Our starting design is a nanobody that lays its three binding loops across a mostly helical face of its target, a P27 family phage terminase small subunit from Paenibacillaceae. Every structure we discuss is a computed model, and every outcome is a prediction drawn from such models, not a measurement.

Here is the target: MAIAVGPTREERIKREFNRLKRLLKELPKEKLQAAEGMIERAAFMAITLKELEEDINWKGTVEMFTQGEMTYERKRPAVEIYNTTMKNYAAACKQLTDLIPGGVPKPEGQDAFQVIMGRK

And here is the starting nanobody: QVQLQESGGGLVQPGGSLRLSCAASGLTFSIYLMSWYRQAPGKERELVATTFSGFDWTQYADSVKGRFTISRDNAKNTVSLQMNSLKPEDTAVYYCNLYPFLTRRNPEYWGQGTQVTVSS

Computed backbone of the complex, before any changes:
Amino acid sequence: MAIAVGPTREERIKREFNRLKRLLKELPKEKLQAAEGMIERAAFMAITLKELEEDINWKGTVEMFTQGEMTYERKRPAVEIYNTTMKNYAAACKQLTDLIPGGVPKPEGQDAFQVIMGRK
Amino acid sequence: QVQLQESGGGLVQPGGSLRLSCAASGLTFSIYLMSWYRQAPGKERELVATTFSGFDWTQYADSVKGRFTISRDNAKNTVSLQMNSLKPEDTAVYYCNLYPFLTRRNPEYWGQGTQVTVSS
Repeated sequence: MAIAVGPTREERIKREFNRLKRLLKELPKEKLQAAEGMIERAAFMAITLKELEEDINWKGTVEMFTQGEMTYERKRPAVEIYNTTMKNYAAACKQLTDLIPGGVPKPEGQDAFQVIMGRK
Repeated sequence: QVQLQESGGGLVQPGGSLRLSCAASGLTFSIYLMSWYRQAPGKERELVATTFSGFDWTQYADSVKGRFTISRDNAKNTVSLQMNSLKPEDTAVYYCNLYPFLTRRNPEYWGQGTQVTVSS
């Protein structure tokens, strides 16, 4: 029996952490060390957002809730958490982007924010 | 199998404080919400406070903001609700809830509830 093994959640977070750290490698060592906490949070949020997207894709954005004889629609909690996490993630990415001026070469037509979030 | 056990309820005078605790056993999910709900006689069960397992994200019902604080103890898989400045309107059965993400089933897990009575 073949067992397929994909990357663990922890491995995915570590890969994203390393990607972000590489993008900021030209920072002075003191600034990079000070930013490590923010990089860790950004990496964690990036992976958590993918997990929440998968959950929403699987189960949708609304669910039916029954109390007594009444049944009504409610927004699934995953959606609200996703929206909040996306805002926090974008803010973290912006803060990391603000550390880049003069330090990280960026491709023509792509701004630093797109590079940090991994957009092409 | 996830099981939730609440404790800390009781009878208290208006203006008093109580601390509820919810211990989770059998927890195997990587990301989830833990919440406190309450239900007064003849009323719908309502969300009181919720926290995300992955990072600092909390929400409170408007009626309890500034008076109640939800917190987690990661070492003990315990969620607590500190209830200050209690009012008669807070009288209800309080339920611990766990809402997992990325699961094949669509379950929520509920505790048995603990009674909070605020009366003069």

Numbering runs sequentially along each chain, with no antibody scheme. In CDR1, I31 rests on target E51 and L52, and L33 on target P77 and I81. CDR2 spreads F52, F55 and W57 over a patch that includes target T48, I81 and T84. CDR3 sets F101 beside target A78 and reaches toward target W58 and K59. All swaps are in the binder, and each candidate is compared with the parent, the best design so far.

We begin with S30Q, G54E and R104W. In the parent, S30 grazes target R9 and E51, G54 just reaches target F44, and R104 lies against target W58. The candidate ranks worse. It has no reliable modeled placement, so we cannot read its contacts or tell which swap is responsible.

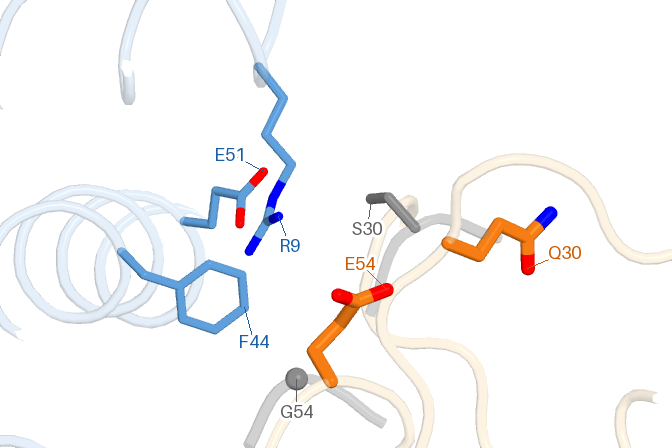
S30Q and G54E are overlaid on the parent's pose near target R9, F44 and E51, with old side chains gray, new ones orange and target residues blue. Each close-up shows one of several predicted models, with close polar atoms joined by dashes; some don't hold up in repeat predictions, and the text doesn't count them.

Next come L33I, Y99H and N106L. L33 sits on target P77 and I81, Y99 meets that same proline and hydrogen bonds to target E63, and N106 brushes target K59. Predicted affinity decreases, and the pose is uncertain. Reshaping two neighbors of target P77 may loosen the fit there.

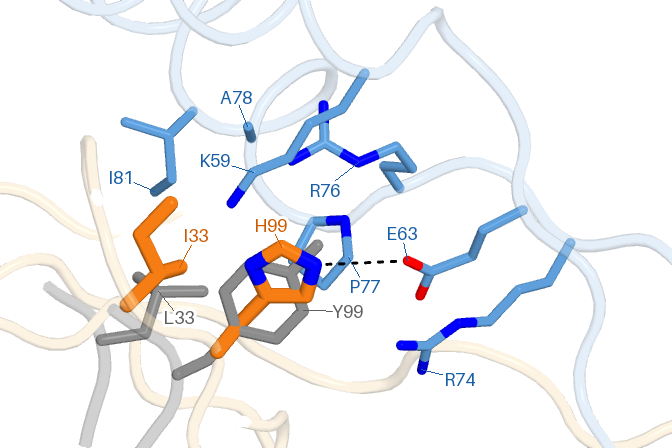
Y99H and L33I are shown with target E63, P77 and I81.

Now consider F101E, L102F and R104K. F101 contacts target D55, A78 and I81. L102 lies along target E51, E54 and D55, its backbone hydrogen bonding to the aspartate, while R104 leans on target W58. The combination is computed to be unfavorable, with no dependable pose. A glutamate beside target D55 could replace packing with repulsion, though that swap is not tested alone.

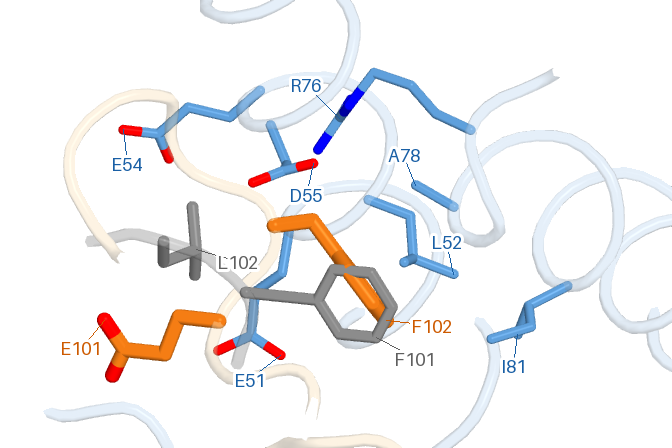
L102F and F101E are laid onto the parent's pose beside target E51, D55, A78 and I81.

What about Y99H by itself? It changes only the tyrosine that bonds to target E63 and rests on target P77. Predicted binding is weaker, and the model does not settle on a placement. Histidine may bring a polar ring into the interface without the reach to keep that bond.

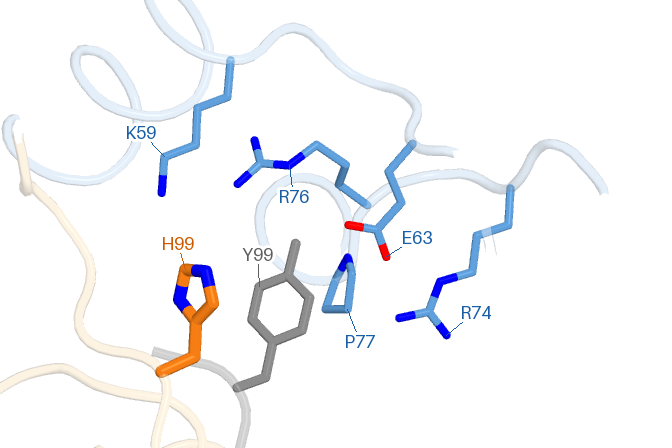
Y99H appears among target E63, R74 and P77.

F101Y adds a hydroxyl to the ring lying against target D55, A78 and I81. This swap is expected to hurt. Without a trustworthy pose we can only infer why: the largely nonpolar site may offer the hydroxyl neither room nor a well-placed partner.

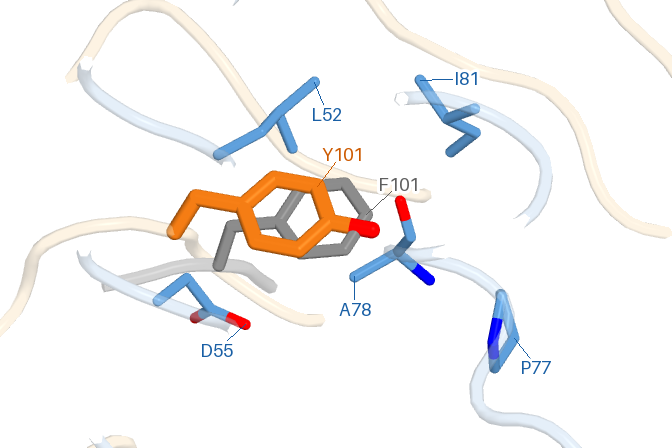
F101Y is shown with target L52, D55, A78 and I81.

We turn to W57R, Y99E and T103I. W57 covers target E80, I81 and T84, hydrogen bonding to the threonine. Y99 engages target E63 and P77, and the backbone of T103 bonds to target K59. The candidate ranks worse and cannot be placed with confidence. Losing two aromatic surfaces, or bringing an acid near target E63, could contribute.

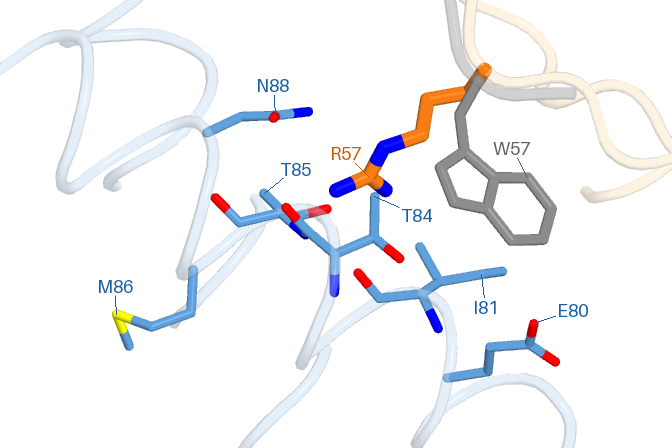
W57R is superimposed on the parent's pose near target E80, I81 and T84.

Another candidate carries Q59N, Y99D and R104Y. Q59 hydrogen bonds to target E80, Y99 meets target E63 and P77, and R104 contacts target W58. Predicted affinity decreases, with no clear pose to inspect. The shorter side chains at binder positions 59 and 99 may fall short of their partners, and the aspartate could repel target E63.

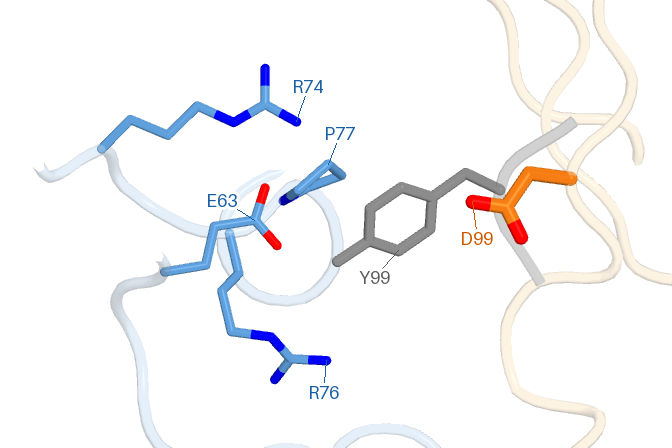
Y99D is drawn with target E63, R74, R76 and P77.

Now take S30L, Y99V and L102S. S30 only skims target R9 and E51, Y99 contacts target E63 and P77, and L102 runs along target E51, E54 and D55. Predicted binding is about the same, so we keep the starting design as parent.

Neither V99 nor S102 holds a lasting contact, but L30 now rests on target R9 and E10. Binder I31 replaces F52 against target T48, and binder W57 gains target P77. These gains may offset the losses, and in this combination, at least, Y99 and L102 appear replaceable.

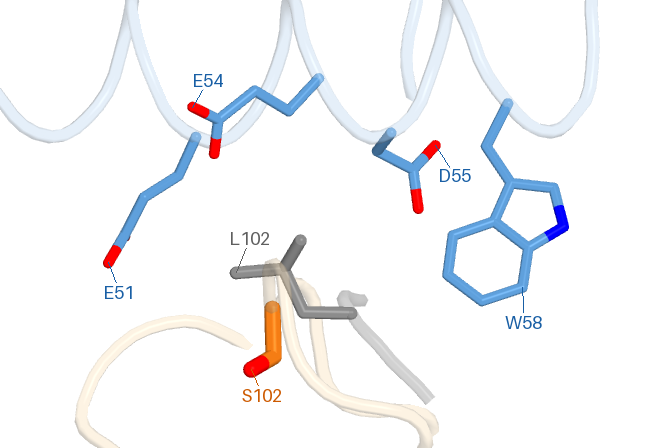
L102S is shown beside target E51, E54, D55 and W58.

The next swaps are F52Y, P100R and R105G. F52 lies against target T48 and I81, P100 has no consistent target contact, and R105 grazes target K59. This candidate ranks better and becomes the parent, carrying all three swaps forward.

Y52 keeps only target I81, and neither R100 nor G105 steadily touches the target. The nanobody shifts, however: F55 gains target I81 and T84, and W57 gains target P77. Meanwhile I31 leaves target E51, F55 leaves target F44, and Y99 loses its bond to target E63. Removing a proline and adding a glycine may let CDR3 rearrange, seating the CDR2 rings better, but no single swap can take the credit.

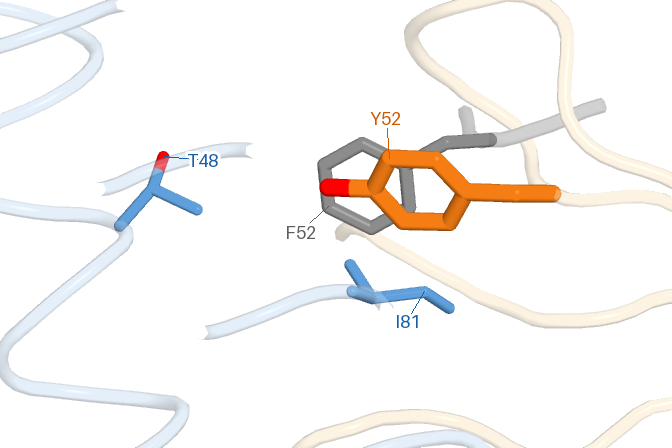
F52Y is shown with target T48 and I81.

On this parent we try F55V, P107D and E108D. F55 covers target I81, T84 and T85, P107 lightly touches target W58 and K59, and E108 has no stable partner on the target. Predicted binding is far weaker, and the placement is unreliable. Valine may be too small to cover the ring's patch, although the CDR3 swaps could also matter.

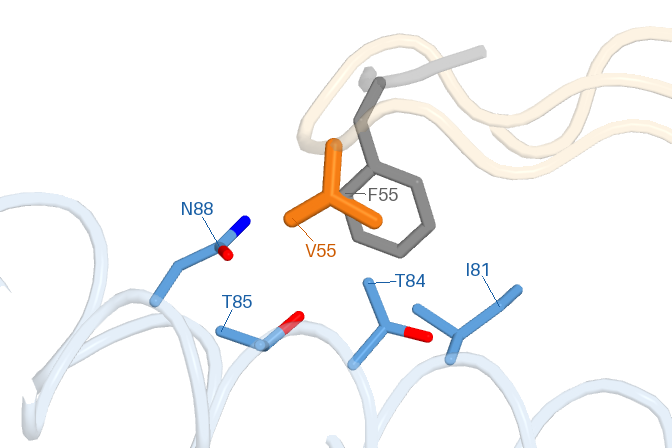
F55V appears beside target I81, T84 and T85.

W57Y alone alters the residue that spans target P77, E80 and I81 and hydrogen bonds to the glutamate. Predicted affinity decreases sharply. No convincing pose emerges, but a plausible reason is that tyrosine cannot reproduce both the broad face of tryptophan and the position of its hydrogen bond donor.

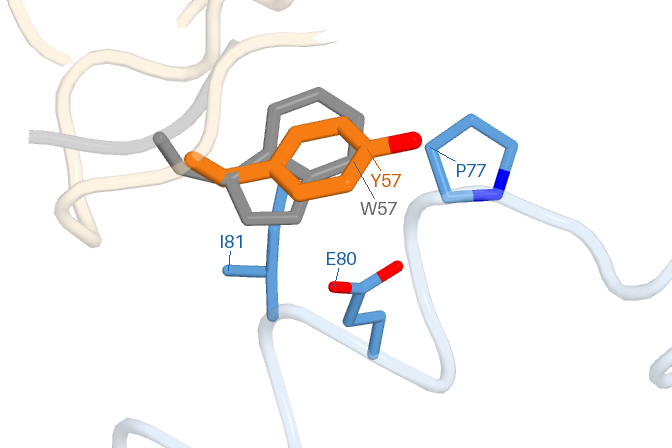
W57Y is overlaid on the parent's pose with target P77, E80 and I81.

Then F55V, W57Y and P107D come together. The two parent rings cover the target helix from P77 to T85, while P107 skims target W58 and K59. The candidate ranks far worse, with its pose unresolved. W57Y alone carries a large penalty, so we learn little about its companions.

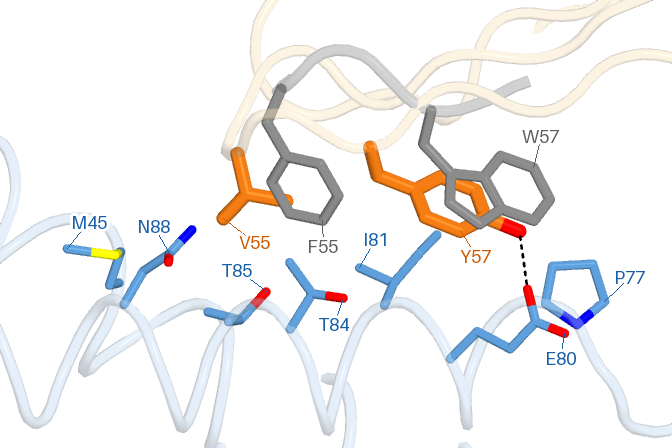
F55V and W57Y are drawn with target P77, E80, I81, T84 and T85.

L102G removes a side chain that, in this parent, only brushes target D55 and W58. The swap is computed to be favorable, and we carry it forward into a new parent. G102 makes just a glancing contact with target E51, so direct contacts do not explain the gain. Perhaps glycine lets the loop relax, or removes a greasy group that is poorly buried near an acidic surface.

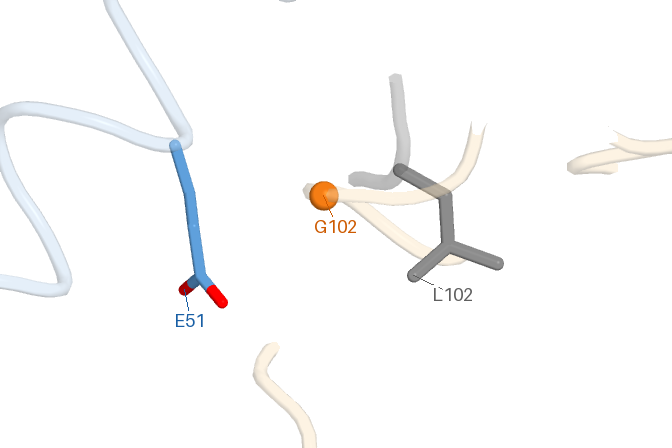
L102G is shown near target E51.

Next, F55Y puts a hydroxyl on the ring that now rests against target I81 and T84. Predicted binding is weaker. Y55 keeps both contacts and even adds a hydrogen bond to the backbone of target I81. That bond may not repay the cost of stripping water from the hydroxyl, a reminder that an added interaction need not be a net gain.

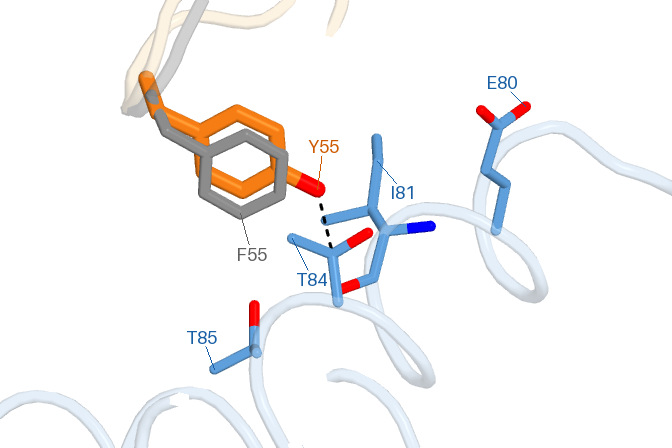
F55Y appears with target E80, I81, T84 and T85.

We return to W57Y, now with G102 in place. The tryptophan still lies over target P77, E80 and I81 and bonds to the glutamate. The swap is expected to hurt badly, and it yields no reliable placement. The same result in two parents suggests that this site needs the particular shape of tryptophan.

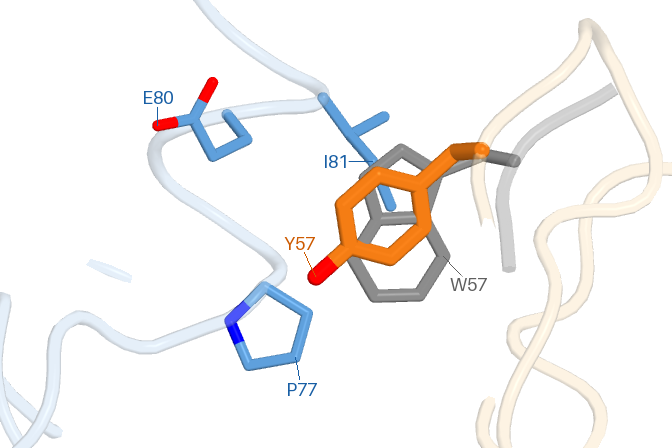
W57Y is shown against target P77, E80 and I81.

F55W enlarges the ring that contacts target I81 and T84. This candidate ranks worse. W55 retains both neighbors and adds target T85, so lost contacts at this position are not the explanation. Taken with the tyrosine result, it suggests a site suited to a plain nonpolar ring of moderate size.

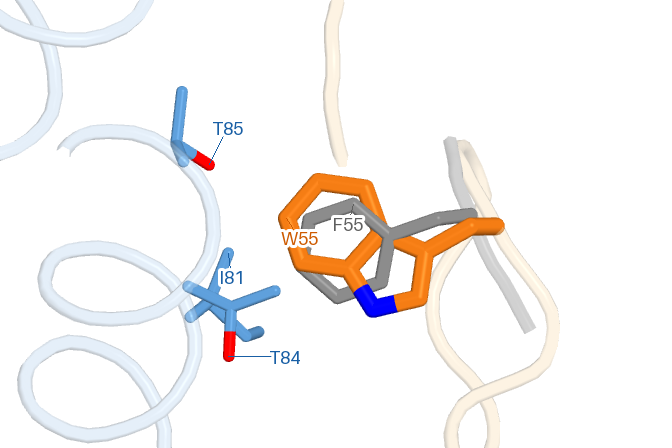
F55W is drawn beside target I81, T84 and T85.

T103P changes a CDR3 residue that has only a faint contact with target W58. It is computed to be strongly unfavorable, and the pose becomes uncertain. So small a contact hardly accounts for that. Proline restricts the backbone and removes its amide hydrogen, which may disrupt the shape of the loop.

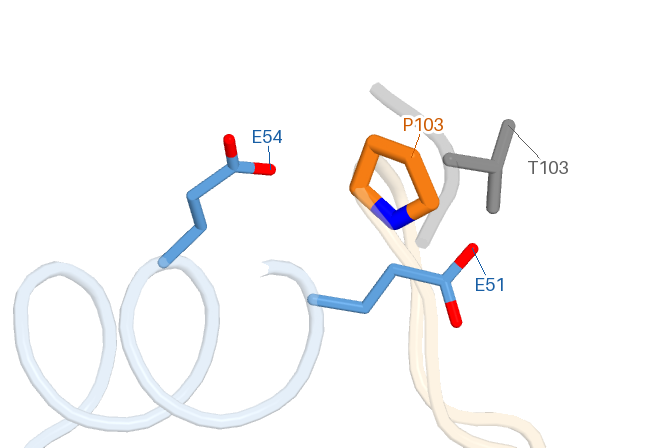
T103P is shown with target E51 and E54.

Now consider Y52N, Y99Q and P107K. Y52 rests on target I81, Y99 by now lies against target D55 and K59 and hydrogen bonds to the aspartate, and P107 sits on target W58. Predicted affinity decreases greatly, leaving no dependable pose. Trading three rings for flexible polar side chains probably costs packing, though we cannot apportion the loss.

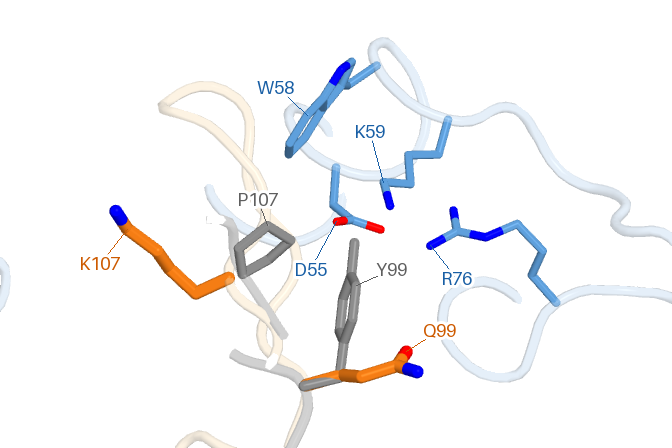
Y99Q and P107K are laid onto the parent's pose near target D55, W58 and K59.

The best design overall therefore carries F52Y, P100R, L102G and R105G. It ranks far better than the start, and its predicted interface is moderately confident.

Here is its sequence: QVQLQESGGGLVQPGGSLRLSCAASGLTFSIYLMSWYRQAPGKERELVATTYSGFDWTQYADSVKGRFTISRDNAKNTVSLQMNSLKPEDTAVYYCNLYRFGTRGNPEYWGQGTQVTVSS

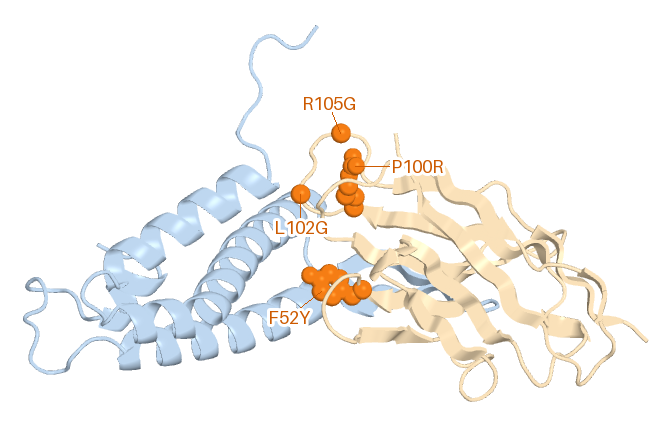
The whole final complex shows the target in pale blue and the binder in pale orange, with side chains that differ from the start as orange spheres.

So what does this target want from a binder? The predictions favor aromatic cover around target I81, supplied by binder Y52, F55 and W57. Position 57 has the clearest preference, for a tryptophan that also reaches target P77 and hydrogen bonds to target E80. Position 55 favors phenylalanine over tyrosine or tryptophan. Binder F101, which ends up against target L52, D55 and A78, is likewise preferred to tyrosine in the starting design. Beside it, binder Y99 bonds to target D55 and binder P107 rests on target W58, although the evidence for needing those exact residues is less direct.

The predictions also favor a CDR3 with room to adjust, with glycine at 102 and with R100 and G105 as part of the set that includes Y52. They argue against proline at binder position 103, added hydroxyls at 55 or 101, extra bulk at 55, and giving up the tryptophan at 57.